Interviewer: The target is a bifunctional 2-keto-4-hydroxyglutarate/2-keto-3-deoxy-6-phosphogluconate aldolase from Burkholderiales: MKKIDTLHRLRTSRIVAVIRESNPDAAHRTALACIDGGIDCLEIAMTTPCGLDVVESLALLGGGLTIGAGTVLDAPTARSAIQMGASFVASPVVNADVVRMCSRYGVVSMPGTFTPTEVVTALEAGADIVRIFPAASLGPQHLAHLISAFPQAVFMPGGGAGLATLRDWLVPGVIAVAVGADLTTHMGDDYGAVTTRARQLMAAAKETTGRVYLLDNRNRNPGSARSAVSCQP

The starting binder is a nanobody: QVQLVESGGGLVQPGGSLRLSCAASGSINSNSLFGWYRQAPGEQRESVASMFDASFKNYADSVKGRFTISRDNAKNTVALQMNSLKPEDTAVYYCHAKKRVGGEILEYWGQGTQVTVSS

The two are predicted to dock like this:
């Protein structure tokens, strides 16, 4: 799958399910429960035992799924995830070697950032998406300031985001929201509850995306097209 | 190179059981997704069951609780245990495998085995 196709799927879905489990059986069952709820973008945290095998099996499933690896901290792990069929690689930090590995193989990179300096570092490394992590510690208003300062960046908040706050995160400049504990860990082994929450998240994302599109469309009307500001001596 | 050979099809009465087996030849390892598909006359081929390993198994809603997929990696075989068979289960059943090779997904199909459920 080409990088541009992965970016289109992320933007269409607006939700990335982050799966972090204590064993591969739980990871598979959680992933399938999310898929049953309509989530089609999944990130397997490499803290999950046998996480690379989970990436491989989900990537082979096909059916319009977009499978990535998360918590990737070095280039060898990124290469292994790509080999297993990962379409994106996410990290809690900016590691230039991870971003370069993704670029070499045409895979979407998502280095994690928190401060403006880290955002610039990610952009200079060639990141496709700038993750905000942990998003809940930063807050949606601070993210709005980062978006204003870096209009060239494509953001994805993660860490503490969930159904109750989704609307605050899905603003112009954000491609998707990474949801972990609110979707998975808080449900325990109740996979029916995971499926229900996945449906709720997808419905909320669709509703919120419609509102954002309306606001963005007003700014793009021909009458609002920029009178270029002239720089005059 | 992979060849898939099905066996175990036949005629059975409603409520009966059959066990399909699929022997894979060539170099299939633990990185393959195996499945069973079926096609009734005049219908499209549909997925029945698939598995990657013991922790990753999928079933069509119409067969859940009645069919069980299993795999023996040492013998490179996949089986489908079909219980409580119904006339609507009548179809040609195909063994299927997917694997990733060099950045591409390759698919392999068996020739199929007939399952007929009728009195």
């Amino acid at each position: 799958m080409k990088k541009i196709d992965t970016l289109h799927r992320l933007r269409t879905s607006r939700i990335v399910a982050v799966i972090r489990e204590s064993n591969p059986d739980a990871a598979h069952r959680t992933a399938l429960a999310c898929i049953d709820g309509g989530i089609d973008c999944l990130e397997i945290a490499m803290t999950t035992p046998c996480g690379l095998d989970v990436v491989e099996s989900l990537a082979l499933l096909g059916g319009g799924l977009t499978i990535g690896a998360g918590t990737v901290l070095d280039a060898p792990t990124a290469r292994s995830a790509i080999q297993m069929g990962a379409s994106f690689v996410a990290s809690p930090v900016v590691n230039a070697d991870v971003v370069r590995m993704c670029s070499r193989y045409g895979v979407v990179s998502m280095p994690g950032t928190f401060t403006p300096t880290e955002v610039v570092t990610a952009l200079e490394a060639g990141a496709d998406i700038v993750r905000i992590f942990p998003a809940a510690s930063l807050g949606p208003q601070h993210l709005a300031h980062l978006i204003s300062a870096f209009p060239q960046a494509v953001f994805m908040p993660g860490g503490g985001a969930g159904l109750a706050t989704l609307r605050d995160w899905l603003v112009p400049g954000v491609i998707a929201v990474a949801v972990g504990a609110d979707l998975t860990t808080h449900m325990g082994d109740d996979y029916g509850a995971v499926t229900t929450r996945a449906r709720q998240l997808m419905a909320a994302a669709k509703e919120t995306t419609g509102r954002v599109y309306l606001l963005d469309n007003r700014n793009r009307n021909p009458g609002s097209a920029r009178s270029a500001v002239s720089c005059q001596p | 190179q992979v060849q898939l050979v099905e066996s175990g099809g036949g005629l059975v009465q409603p409520g009966g059981s059959l066990r399909l087996s699929c022997a894979a030849s060539g170099s299939i390892n633990s990185n393959s997704l195996f499945g069973w598909y079926r096609q009734a006359p005049g219908e499209q081929r549909e997925s029945v069951a698939s598995m990657f390993d013991a922790s990753f198994k999928n079933y069509a809603d119409s067969v859940k609780g009645r069919f069980t997929i299993s795999r023996d990696n040492a013998k490179n075989t996949v089986a489908l245990q079909m219980n409580s068979l119904k006339p609507e289960d009548t179809a040609v059943y195909y063994c299927h495998a997917k694997k990733r090779v060099g950045g591409e997904i390759l698919e392999y199909w068996g020739q199929g085995t007939q399952v007929t459920v009728s009195s």

Where does it sit?

Designer: The structures and outcomes here are all computed predictions, not measurements. Numbering each chain sequentially, the nanobody lies mainly against target helices carrying D25, H28, L32 and E56 through L61. Its CDR2 makes most of the contacts, joined by L33 in CDR1 and by K98 in CDR3, which hydrogen-bonds to the target's L60 backbone.

Interviewer: Each step alters the baseline, the best design so far. What does F56Y/I105Y do to the binder?

Designer: F56, in CDR2, rests against target H28, L32, S57, L58 and L61, while I105, in CDR3, grazes A59. The pair ranks far worse, with no reliable binding pose. A hydroxyl may suit that largely greasy patch poorly, but either swap could be responsible.

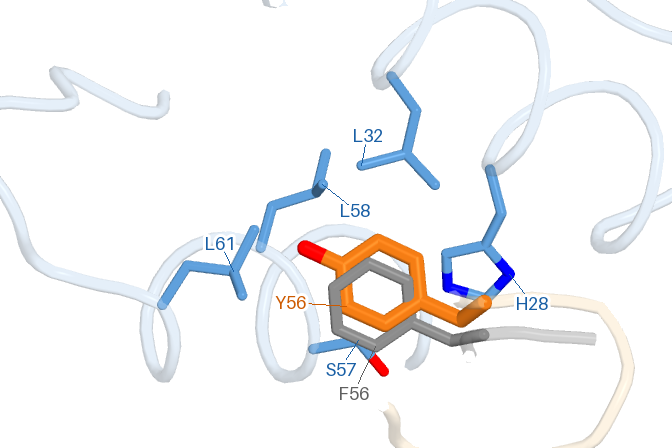
F56Y beside target H28, L32, S57, L58 and L61, with the old side chain gray, the new one orange and the target blue. Dashes in these pictures mark polar contacts in a single prediction; the text goes by what most predictions agree on, which may be fewer bonds.

Interviewer: What about L33P?

Designer: The binder's L33 lies against target L60 and L61. Proline ranks far worse, and the complex becomes uncertain. It probably gives up the leucine-to-leucine packing and may distort CDR1.

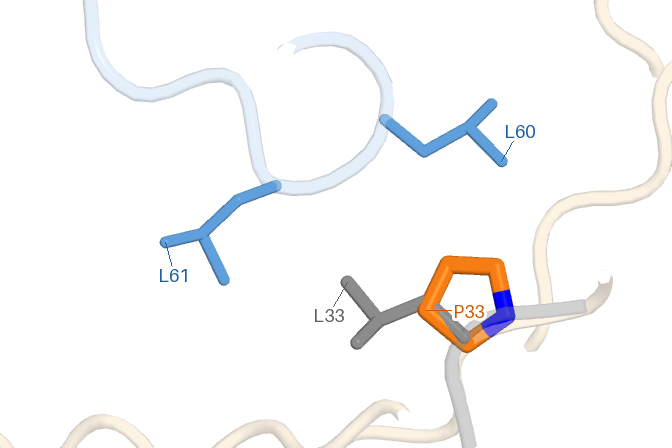
L33P with target L60 and L61.

Interviewer: And F56N/R100L?

Designer: This replaces the same phenylalanine and CDR3's R100, which brushes target A59, L60, Q83, M84 and G85. The design ranks far worse, without a dependable pose. A small polar asparagine seems a poor match for leucines, though the two swaps' effects are mixed.

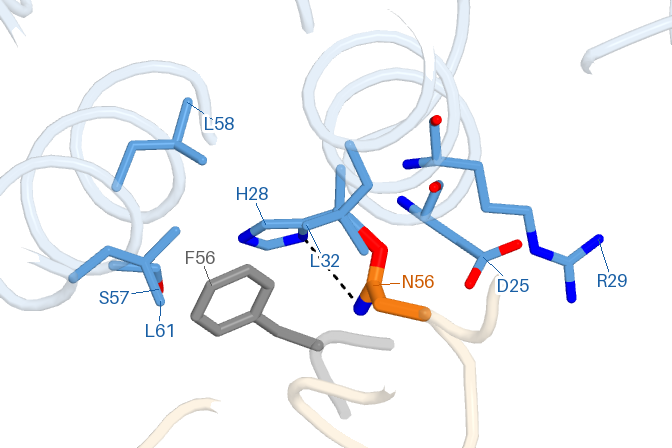
F56N near target H28, L32, S57, L58 and L61.

Interviewer: How does F52R fare?

Designer: F52, in CDR2, leans on target E56, S57 and L60. The ranking is about the same, so the baseline stays. Arginine keeps contact with S57 and hydrogen-bonds to it and to the target's D53 backbone, perhaps offsetting the lost ring contacts.

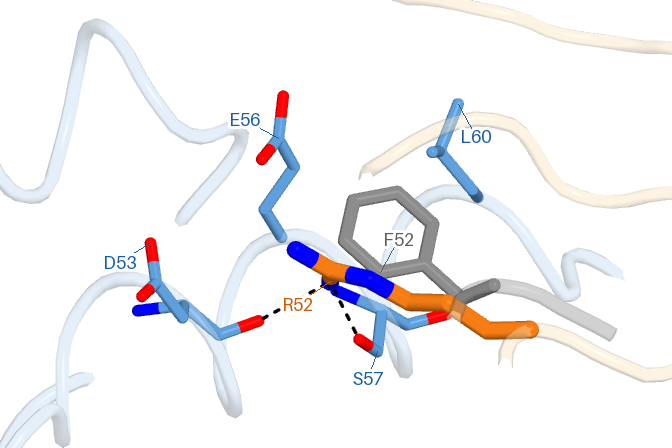
F52R with target D53, E56, S57 and L60.

Interviewer: What happens with R100L alone?

Designer: The arginine has only those light contacts around target L60 and M84. Leucine ranks worse and yields no trustworthy pose. So this swap may have contributed to the F56N/R100L result.

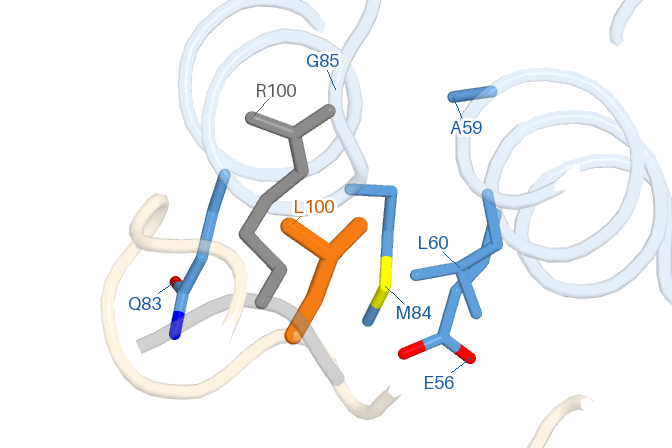
R100L near target A59, L60, Q83, M84 and G85.

Interviewer: And R100V?

Designer: Starting from the same glancing contacts, valine also ranks worse, again with an unsettled pose. The contacts hardly explain it, but both replacements lose arginine's reach and polar tip, which may matter beside the target's backbone.

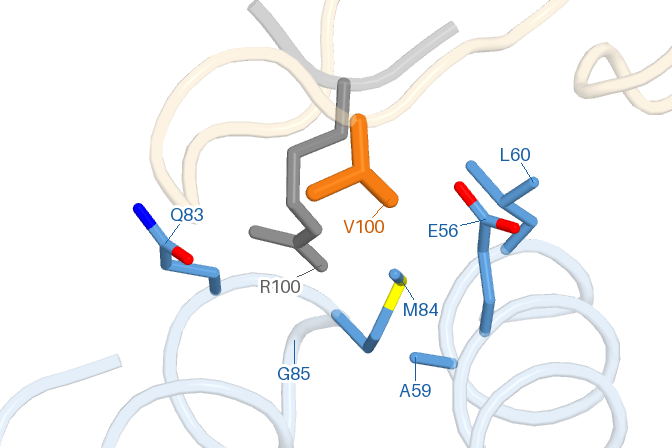
R100V near target A59, L60, Q83, M84 and G85.

Interviewer: What does F56L do?

Designer: It removes the ring lying among target H28, L32, S57, L58 and L61. This step ranks far better and becomes the baseline. Leucine keeps all of those contacts except L61, while binder S55 now presses against H28 and binder R100 against M84. A smaller hydrophobic side chain probably lets the surfaces settle together, even though binder D53 ends up near the like-charged target D25.

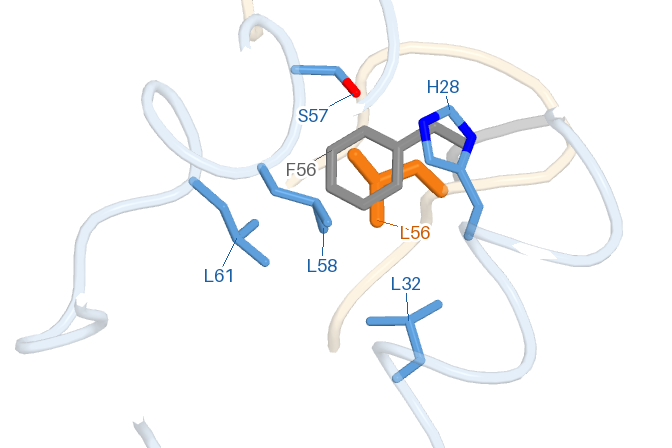
F56L among target H28, L32, S57, L58 and L61.

Interviewer: How about F34M/A54E?

Designer: Neither F34 in CDR1 nor A54 in CDR2 touches the target consistently. Together the swaps rank better, and both carry forward. M34 still has no stable contact, and E54 just skims target R29. Charge attraction might help, but the contacts explain little, and neither swap can be credited separately.

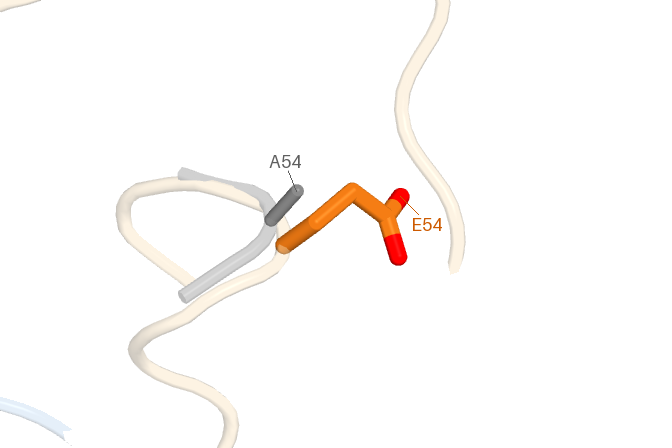
A54E, with no target residue close enough to draw.

Interviewer: What about L56W?

Designer: The binder's leucine nestles against target H28, L32, S57 and L58. With tryptophan the design ranks far worse and has no convincing pose. The double ring is probably too bulky for a spot that prefers leucine to phenylalanine.

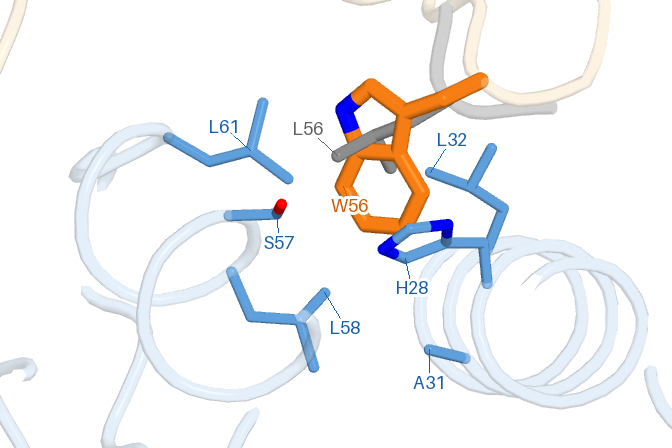
L56W near target H28, L32, S57, L58 and L61.

Interviewer: And next door, S55Y?

Designer: Binder S55 fits against target D25 and H28, hydrogen-bonding to both. Tyrosine ranks far worse. It lies against D25 and R29 but makes neither bond, although binder D53 picks one up with H28. Binder L56 also loses target L32, and binder K64 loses a salt bridge to target D36. The larger residue seems to push CDR2 out of place.

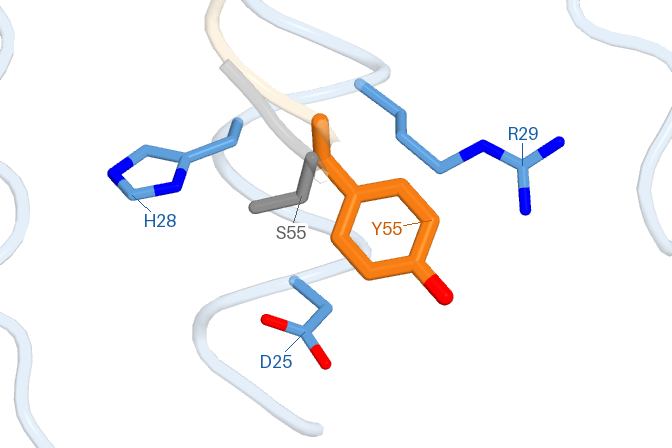
S55Y with target D25, H28 and R29.

Interviewer: What comes of N31R/N58R?

Designer: N31, in CDR1, only grazes target L60, and N58, in CDR2, now has just faint contact with L32 and L61. The pair ranks far better, giving a new baseline. R31 forms a salt bridge with target E56, lies against target D53 and hydrogen-bonds to its backbone. R58 rests on L32 and L61, and binder F52 gains contact with L60, though the K64 salt bridge disappears. One arginine plausibly supplies complementary charge and the other a long chain to cover leucines, but their shares are unknown.

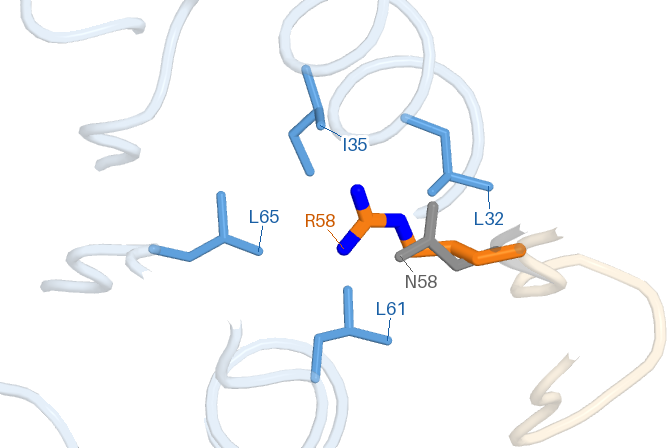
N58R near target L32, I35, L61 and L65.

Interviewer: Suppose the two side chains trade places, F52L/L56F?

Designer: In this baseline, F52 covers target S57 and L60, and L56 meets H28, L32, S57, L58 and L61. The exchange ranks far worse. L52 merely brushes H28 and S57. F56 reaches the same residues as leucine, but binder S55 stops packing against H28, while binder I105 gains L60. That fits the earlier preference for leucine at 56, though losing the ring at 52 may also cost.

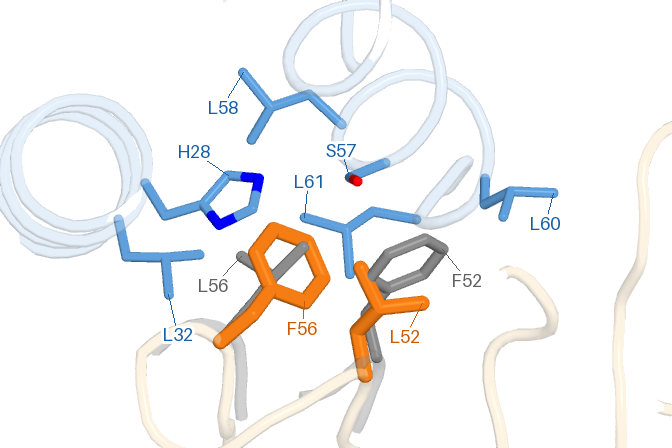
F52L/L56F with target H28, L32, S57, L58, L60 and L61.

Interviewer: And K57W/I105F?

Designer: Binder K57 lightly touches target L32, as binder I105 does L60. The result ranks about level, and neither swap is kept. W57 remains peripheral, while F105 settles onto A59 and L60. Binder F52 gains H28 and R100 bonds to the target's Q83 backbone, but binder S55 loses contact with R29. Extra contacts need not improve a design.

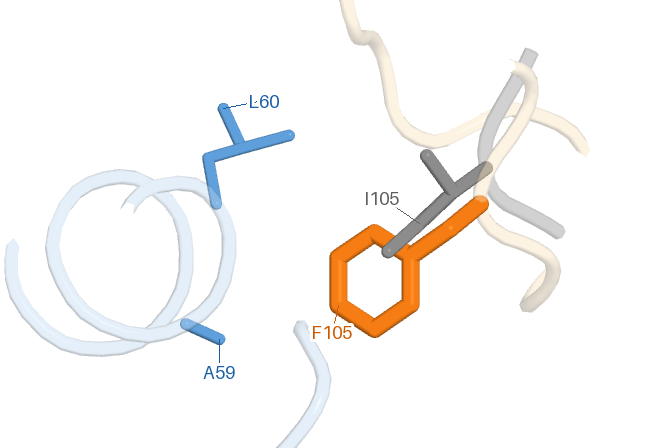
I105F with target A59 and L60.

Interviewer: What does L56P/G103W do?

Designer: L56 occupies its patch between target H28 and L61, and G103, in CDR3, sits just within reach of Q83. This ranks far worse. Proline touches only H28 and R29, and binder S55 loses its packing and hydrogen bond with D25. W103 finds target R79, I82 and Y105. Disruption of CDR2 may outweigh those new contacts, although the swaps cannot be separated.

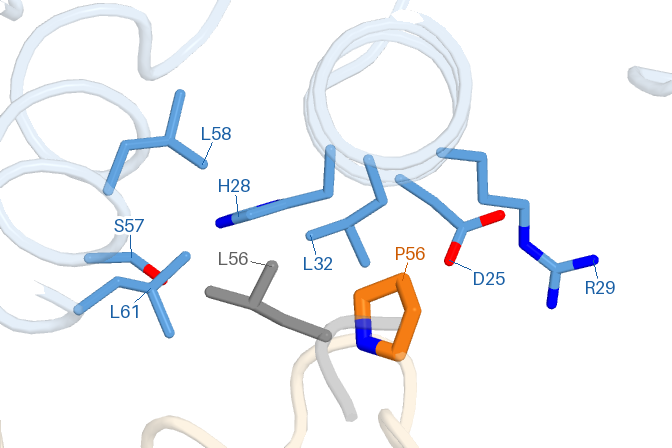
L56P near target D25, H28, R29, L32, S57, L58 and L61.

Interviewer: Which design is best overall?

Designer: The one carrying N31R/F34M/A54E/F56L/N58R, which ranks far better than the start and has a confidently predicted interface: QVQLVESGGGLVQPGGSLRLSCAASGSINSRSLMGWYRQAPGEQRESVASMFDESLKRYADSVKGRFTISRDNAKNTVALQMNSLKPEDTAVYYCHAKKRVGGEILEYWGQGTQVTVSS

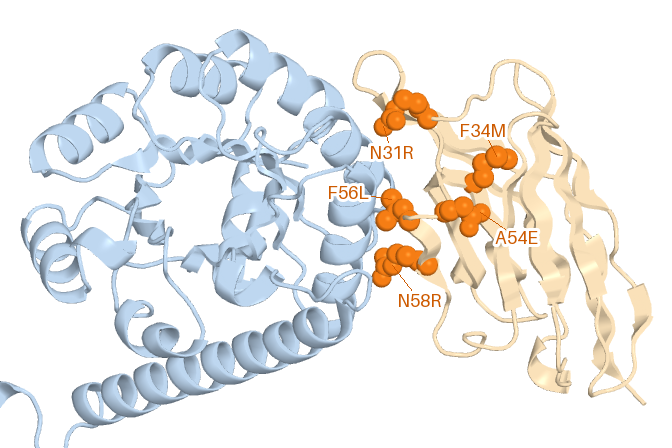
The final complex, target pale blue and binder pale orange, with side chains that differ from the start as orange spheres.

Interviewer: So what does this target want from a binder?

Designer: The predictions favor compact hydrophobic packing bordered by polar contacts. At the center, binder position 56 does best with leucine against target H28, L32, S57, L58 and L61, while binder L33 and F52 cover L60, with arginine tolerated at 52. Beside them, a small hydrogen-bonding serine at 55 suits target D25 and H28.

Around the edge, they favor the arginine pair, R31 by the target's acidic D53 and E56, and R58 across its L32 and L61. Binder K98 and R100 bond to the target backbone at L60 and M84, though K98 is never varied. The predictions argue against large rings at 55 or 56, proline at 33, and leucine or valine at 100. Polar residues and proline at 56 also look unpromising, but that evidence comes only from paired swaps.